# Interface mutations in a minibinder against an ArsR family transcriptional regulator

Target, an ArsR family transcriptional regulator: MARLTKNDDKPAITDPAALGVAADQASEFLKSLANPVRLRILCMLADGEATVGEITDRLAARQSLVSQHLALLRKDGLVSATRDGQSIRYALADIRVERLIGVLYETFCPRG

Starting minibinder, 85 residues: HELLRRFEELGENGEISFEEYSRVFRDIARYILENGENLPQEDIDALRALDEAFRDAIRSGDEDYARYLFDSILQEIKYLFEEIQ

In silico complex, binder last:
Amino acid sequence: MARLTKNDDKPAITDPAALGVAADQASEFLKSLANPVRLRILCMLADGEATVGEITDRLAARQSLVSQHLALLRKDGLVSATRDGQSIRYALADIRVERLIGVLYETFCPRG
Amino acid sequence: HELLRRFEELGENGEISFEEYSRVFRDIARYILENGENLPQEDIDALRALDEAFRDAIRSGDEDYARYLFDSILQEIKYLFEEIQ
């Protein structure tokens, strides 16, 4: 919400219904991300596309577990899958994910 | 295991019959429910999520994705059956 009131103590919105819609959208988006394994996958994909095998190796998790999280992310439009013969390559498909991963990294990772 | 063999056979004939898949998967799910009381819920949920994604891929005609998901389901079933034993 970028609109301002006459007072600078409280951010305000121009339209209360628009604030409700934005909150609903943000809530659904956050629900899609609310799993540590999914967040780790998204962090990996922020560095570039990867196959299920590459993700599996890095997370030290079984492929079927990784595949189900990728399926959930794909269903929600957060990643895209590109066929590569016998492999599927995944990439981030939603700019909001890229933005949020940056914020989470700055928030939870030590400054280096 | 006989259920695992039946599931593997679904994938051997090229096209996967949705009706046959559903029947075998139901029997597998029942076996896991009856014998998997100590399995982590996360691992059972992974199988459920993969099945839902497979059914969606079949309905949408995404054959390559459906085949990929079938292989992932088989891997999860193998994992769960090994954990039950």
């Amino acid at each position: 919400m970028a609109r301002l009131t006459k007072n600078d103590d409280k951010p305000a919105i121009t339209d209360p219904a628009a604030l409700g819609v934005a909150a609903d959208q943000a809530s659904e988006f956050l629900k899609s991300l609310a799993n540590p394994v999914r967040l780790r996958i998204l962090c990996m994909l922020a560095d570039g596309e990867a196959t299920v095998g590459e993700i599996t190796d890095r997370l030290a998790a079984r492929q079927s577990l990784v595949s189900q999280h990728l399926a959930l992310l794909r269903k929600d439009g957060l990643v895209s899958a590109t066929r590569d013969g016998q492999s599927i390559r995944y990439a981030l498909a939603d700019i909001r994910v890229e933005r949020l991963i940056g914020v989470l990294y700055e928030t939870f990772c030590p400054r280096g | 295991h006989e259920l695992l063999r039946r599931f593997e056979e679904l994938g051997e004939n090229g096209e996967i019959s949705f009706e046959e898949y559903s029947r075998v998967f139901r029997d597998i799910a029942r076996y896991i429910l009856e014998n998997g009381e100590n399995l982590p819920q996360e691992d059972i949920d992974a199988l459920r999520a993969l099945d839902e994604a497979f059914r969606d891929a079949i309905r949408s005609g995404d054959e390559d994705y459906a085949r990929y998901l079938f292989d992932s389901i088989l891997q999860e079933i193998k994992y769960l059956f090994e954990e039950i034993q």

The target site comprises a helical surface from Gln63 to Arg74, the preceding loop residue Arg62, and a patch where Val52 meets the strand residues Arg83, Ile88 and Tyr90. The binder faces it with helices 3 and 4 and the loop between them. All structures and binding changes here are computed, and none has been checked by experiment.

## Trial 1: Y65F

Y65F sharply lowers predicted affinity relative to the starting design, which remains the current lead. Binder Tyr65, in helix 4, rests against target Arg74, whereas the variant cannot be placed reliably. Only the hydroxyl is removed, suggesting that it matters, but the contacts do not show why.

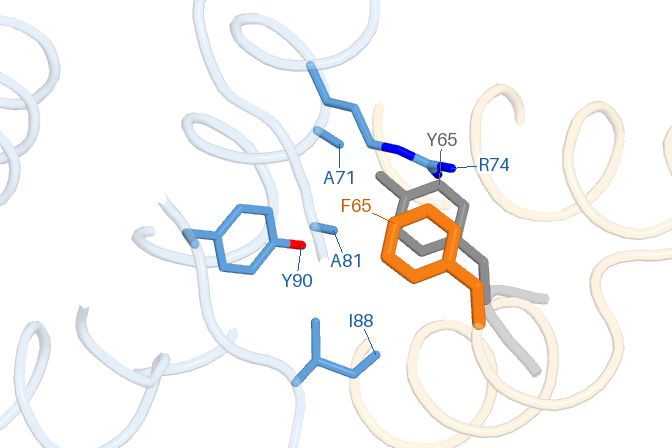
Y65F, with the old side chain gray, the new one orange, and target Ala71, Arg74, Ile88 and Tyr90 blue. Dashes in these pictures mark polar contacts in a single prediction; the text goes by what most predictions agree on, which may be fewer bonds.

## Trial 2: S72Q+Y79W

S72Q+Y79W is expected to give a weaker binder and is dropped. In helix 4, Gln72 retains the hydrogen bond to target Ser67, and Trp79 still lies against target Arg62. Elsewhere, binder Leu50 loses contact with target Ser64, binder Tyr68 leaves target Val52, and binder Gln75 loses its hydrogen bond to the target Gln63 backbone. The larger side chains may displace their neighbours, though neither mutation can be blamed alone.

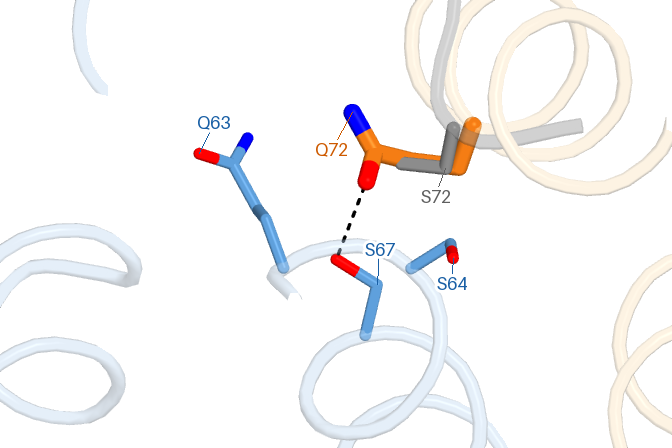
S72Q beside target Gln63, Ser64 and Ser67.

## Trial 3: Y68E

With Y68E, predicted binding is improved, and the variant becomes the current lead. Tyr68, in binder helix 4, contacts target Val52 and Ile88 and hydrogen-bonds to Ser67. Glu68 keeps both nonpolar contacts but touches and hydrogen-bonds to target Tyr90 instead of Ser67. Its carboxylate plausibly suits the tyrosine hydroxyl while its methylenes preserve the packing.

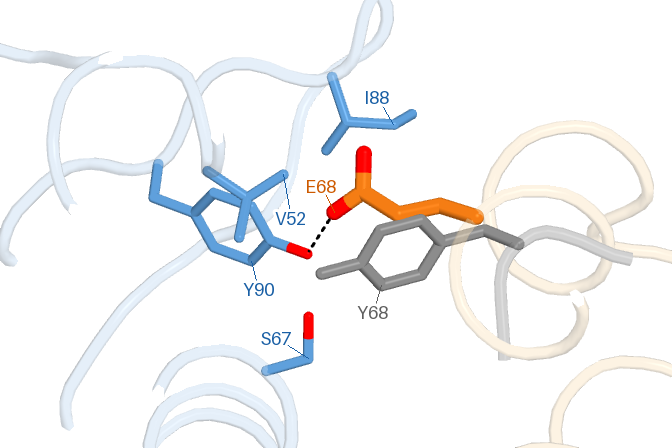
Y68E among target Val52, Ser67, Ile88 and Tyr90.

## Trial 4: E76L

The predicted effect of E76L is strongly negative, so Glu76 stays. This helix 4 residue forms a salt bridge with target Arg62 and a hydrogen bond with target Ser64. Leucine can form neither, which may explain why the variant has no dependable modelled position on the target.

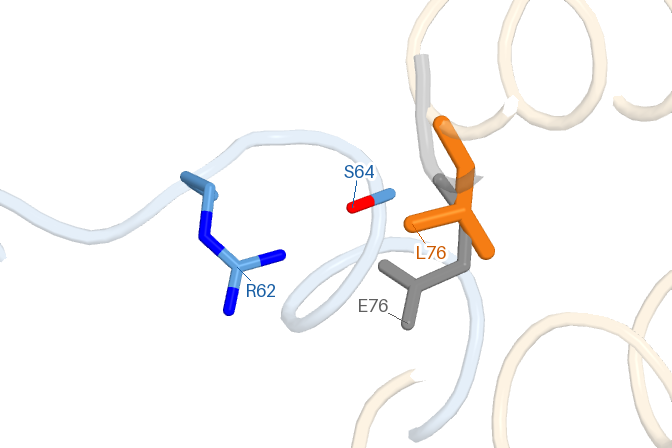
E76L near target Arg62 and Ser64.

## Trial 5: E68I

E68I is predicted to bind far more weakly than the current lead and is discarded. No trustworthy complex emerges, so its contacts are unknown. Isoleucine cannot hydrogen-bond to target Tyr90, and its branched shape may fit poorly beside target Val52 and Ile88 despite their nonpolar character.

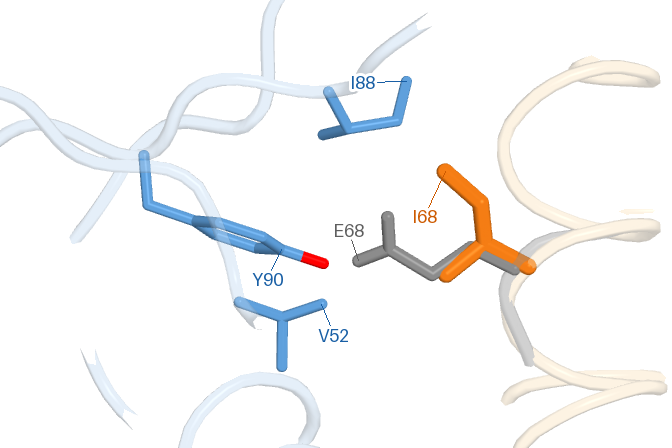
E68I laid onto the earlier design's pose, with target Val52, Ile88 and Tyr90.

## Trial 6: A49I

Predicted affinity is higher with A49I, which joins Y68E in the current lead. Binder Ala49, in helix 3, touches target Gln68. Ile49 keeps that contact and extends to target Leu72, probably burying nonpolar surface that a methyl group cannot reach.

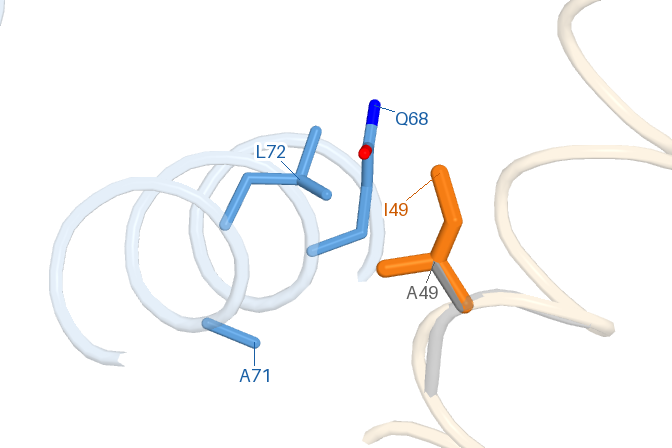
A49I facing target Gln68, Ala71 and Leu72.

## Trial 7: Y79M

Y79M leaves predicted binding essentially unchanged and is not adopted. Methionine lies against target Arg62 as tyrosine does, and binder Ser72 gains a hydrogen bond to target Gln63. An aromatic ring seems unnecessary at binder position 79.

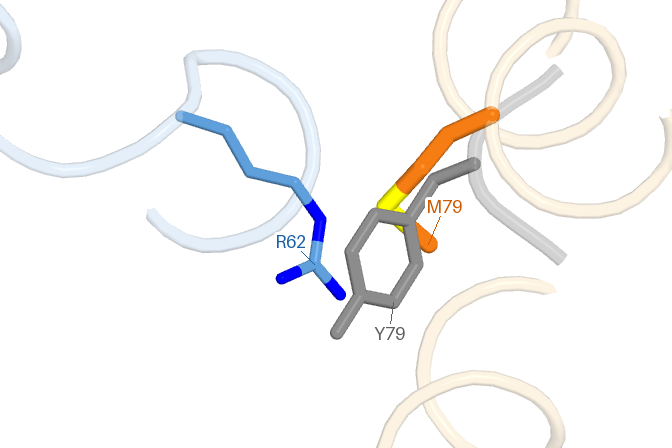
Y79M next to target Arg62.

## Trial 8: Y65D

Y65D reduces predicted binding, and Tyr65 is retained. Aspartate replaces the packing against target Arg74 with a salt bridge, but binder Asp62, in the loop, loses its own bridge to that arginine. New contacts from binder Asp64 to target Ile88 and binder Ser72 to target Gln63 do not compensate. The mutation apparently gives up a ring merely to exchange one charge pair for another.

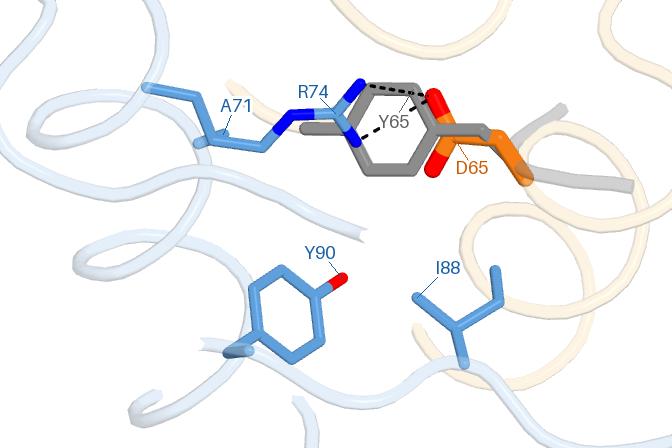
Y65D with target Ala71, Arg74, Ile88 and Tyr90.

## Trial 9: A53Y

The A53Y variant is expected to be a much weaker binder and is set aside. Binder Ala53, in helix 3, only grazes target Ala71. Tyrosine reaches target Ala71, Leu72 and Lys75, while binder Tyr65 gains contact with target Ile88. These added contacts do not explain the loss, though the ring may be too bulky here.

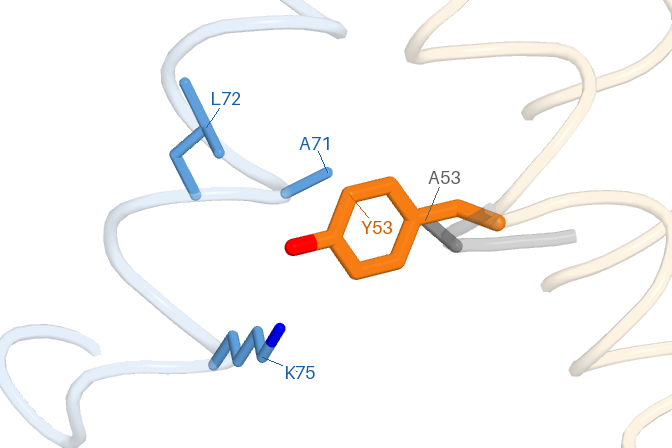
A53Y opposite target Ala71, Leu72 and Lys75.

## Trial 10: E76D

With E76D, predicted affinity is about the same, and the current lead stands. The shorter aspartate loses the salt bridge to target Arg62 but still touches and hydrogen-bonds to target Ser64. Binder Ser72 also gains a hydrogen bond to target Gln63. The bridge therefore looks dispensable.

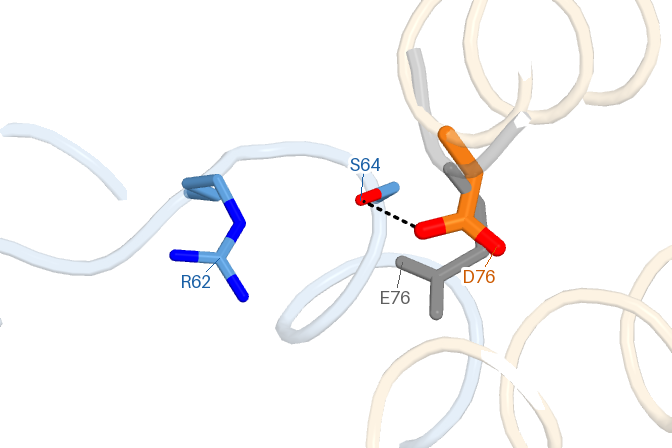
E76D near target Arg62 and Ser64.

## Trial 11: A46I+D64I

A46I+D64I is predicted to bind more tightly, and both mutations enter the current lead. In helix 3, Ala46 contacts only target Gln68, whereas Ile46 also covers target Ser64 and Leu65. In helix 4, Ile64 gives up the aspartate's salt bridge to target Arg83 but lies along target Arg83, Gln86, Ser87 and Ile88. Binder Tyr65 gains contact with target Ile88, and binder Ser72 hydrogen-bonds to target Gln63. Broader packing probably outweighs the lost charge pair, but the two contributions cannot be separated.

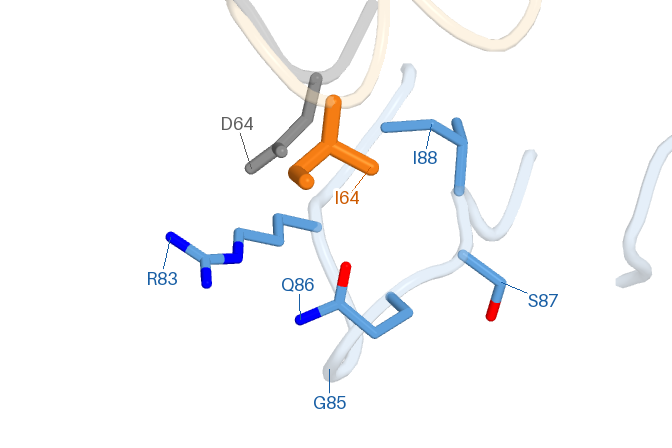
D64I alongside target Arg83, Gly85, Gln86, Ser87 and Ile88.

## Trial 12: D43L

The predicted effect of D43L is roughly neutral, so it is not carried forward. Binder Asp43, in helix 3, forms a salt bridge with target Arg62, which leucine only brushes. This bridge seems to add little, perhaps because surface charges are already well solvated by water.

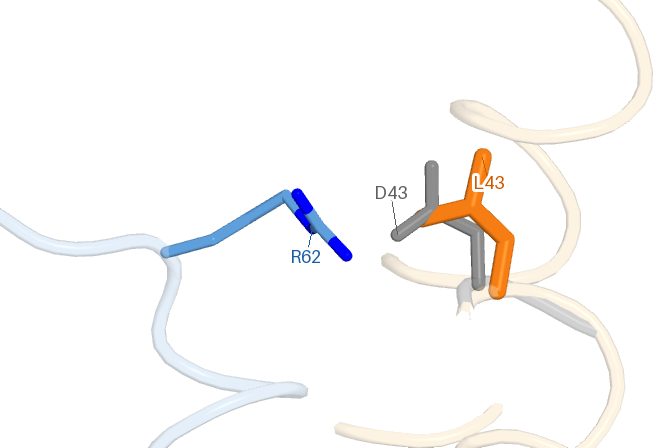
D43L beside target Arg62.

## Trial 13: Q75F

Predicted binding is about unchanged by Q75F, and Gln75 stays in helix 4. Phenylalanine loses the hydrogen bonds to the backbone of target Gln63 and Ser64 but remains against Gln63. Either those bonds contribute little or the ring's packing offsets their loss.

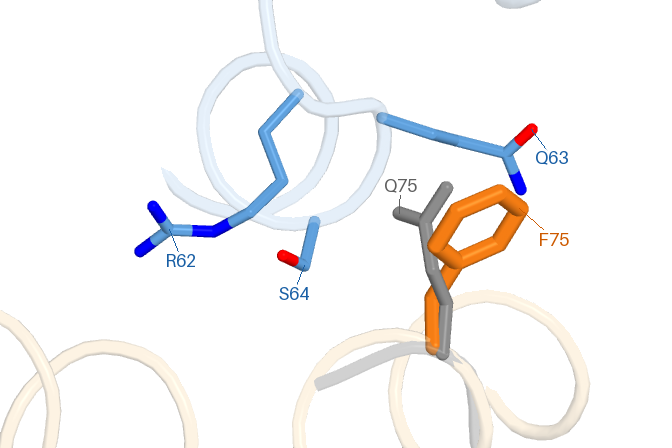
Q75F with target Arg62, Gln63 and Ser64.

## Trial 14: E76A

Predicted affinity is far lower with E76A, which is rejected. Alanine loses the interactions with target Arg62 and Ser64 and makes only a glancing contact with target Gln68, suggesting a shifted pose. Like leucine, and unlike aspartate, it has no side-chain group that can hydrogen-bond to Ser64.

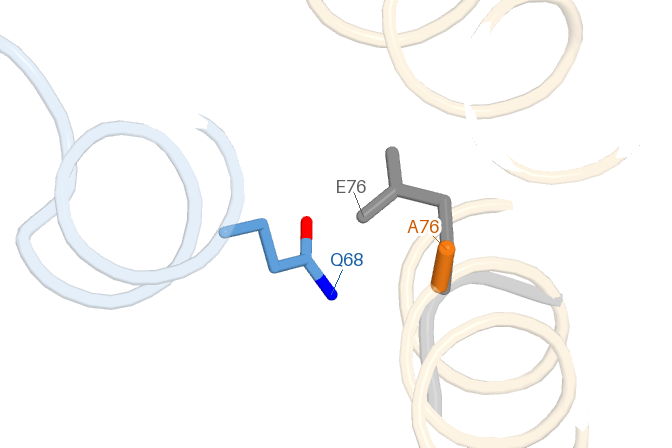
E76A near target Gln68, with the old binder laid onto the new pose.

## Trial 15: E76Q

E76Q is expected to bind about as well as the current lead, which is kept. Neutral glutamine loses the bridge to target Arg62 yet preserves the packing and hydrogen bond with target Ser64. Across all variants at binder position 76, that hydrogen bond tracks the predicted outcome better than charge does.

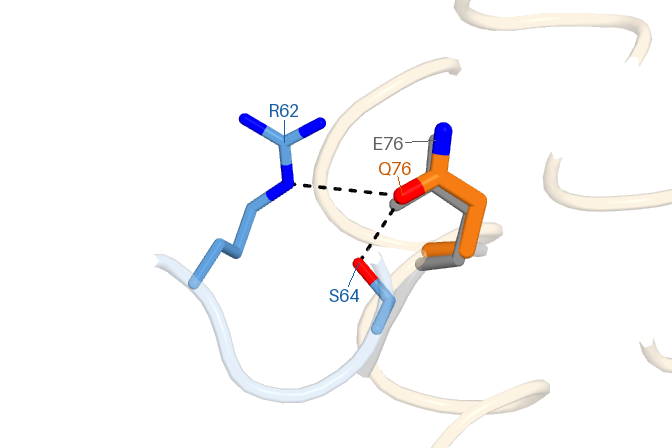
E76Q near target Arg62 and Ser64.

## Trial 16: E68F

E68F has a negative predicted effect, so Glu68 remains. Phenylalanine contacts target Val52, Ser67 and Ile88 but no longer engages Tyr90. Binder Ile64 also loses contact with target Gln86, Ser87 and Ile88. The missing hydrogen bond and the disturbed neighbouring packing may both contribute.

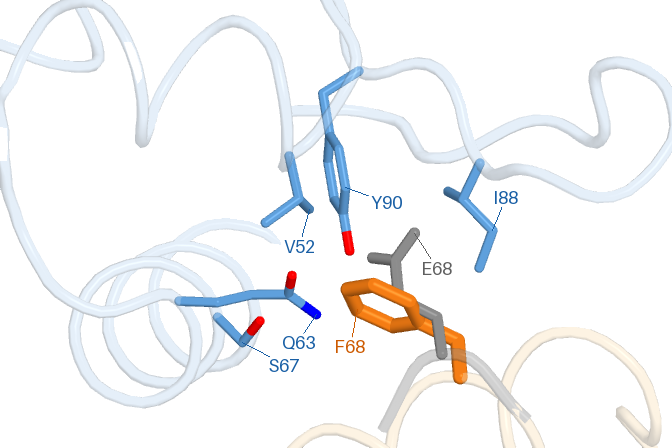
E68F among target Val52, Ser67, Ile88 and Tyr90.

## Final design: A46I+A49I+D64I+Y68E

The best design overall is: HELLRRFEELGENGEISFEEYSRVFRDIARYILENGENLPQEDIDILRILDEAFRDAIRSGDEIYARELFDSILQEIKYLFEEIQ

Its predicted affinity is far higher than that of the starting design, and its interface is modelled with confidence.

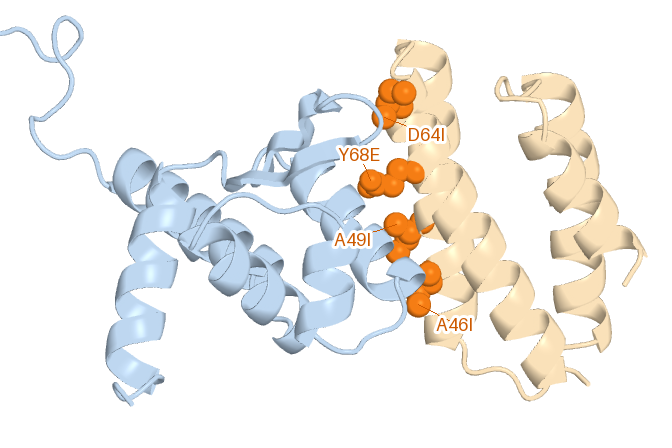
The whole final complex, with the target pale blue, the binder pale orange, and side chains that differ from the start as orange spheres.

## What the predictions favor

The predictions favor extended aliphatic packing. Isoleucine suits binder position 49, reaching target Leu72. Isoleucines at binder positions 46 and 64, tested only together, cover target Leu65 and the region from Arg83 to Ile88.

They also favor specific polar groups on binder helix 4. Position 68 does best with glutamate, which hydrogen-bonds to target Tyr90. Position 76 appears to need a hydrogen-bonding partner for target Ser64, whether glutamate, aspartate or glutamine. Position 65 prefers tyrosine against target Arg74. Binder positions 43, 75 and 79 are more permissive, accepting leucine, phenylalanine and methionine respectively without predicted gain.

The binder changes to avoid, by these predictions, are purely nonpolar residues at 68 or 76, phenylalanine or aspartate at 65, tyrosine at 53, and the combination S72Q+Y79W.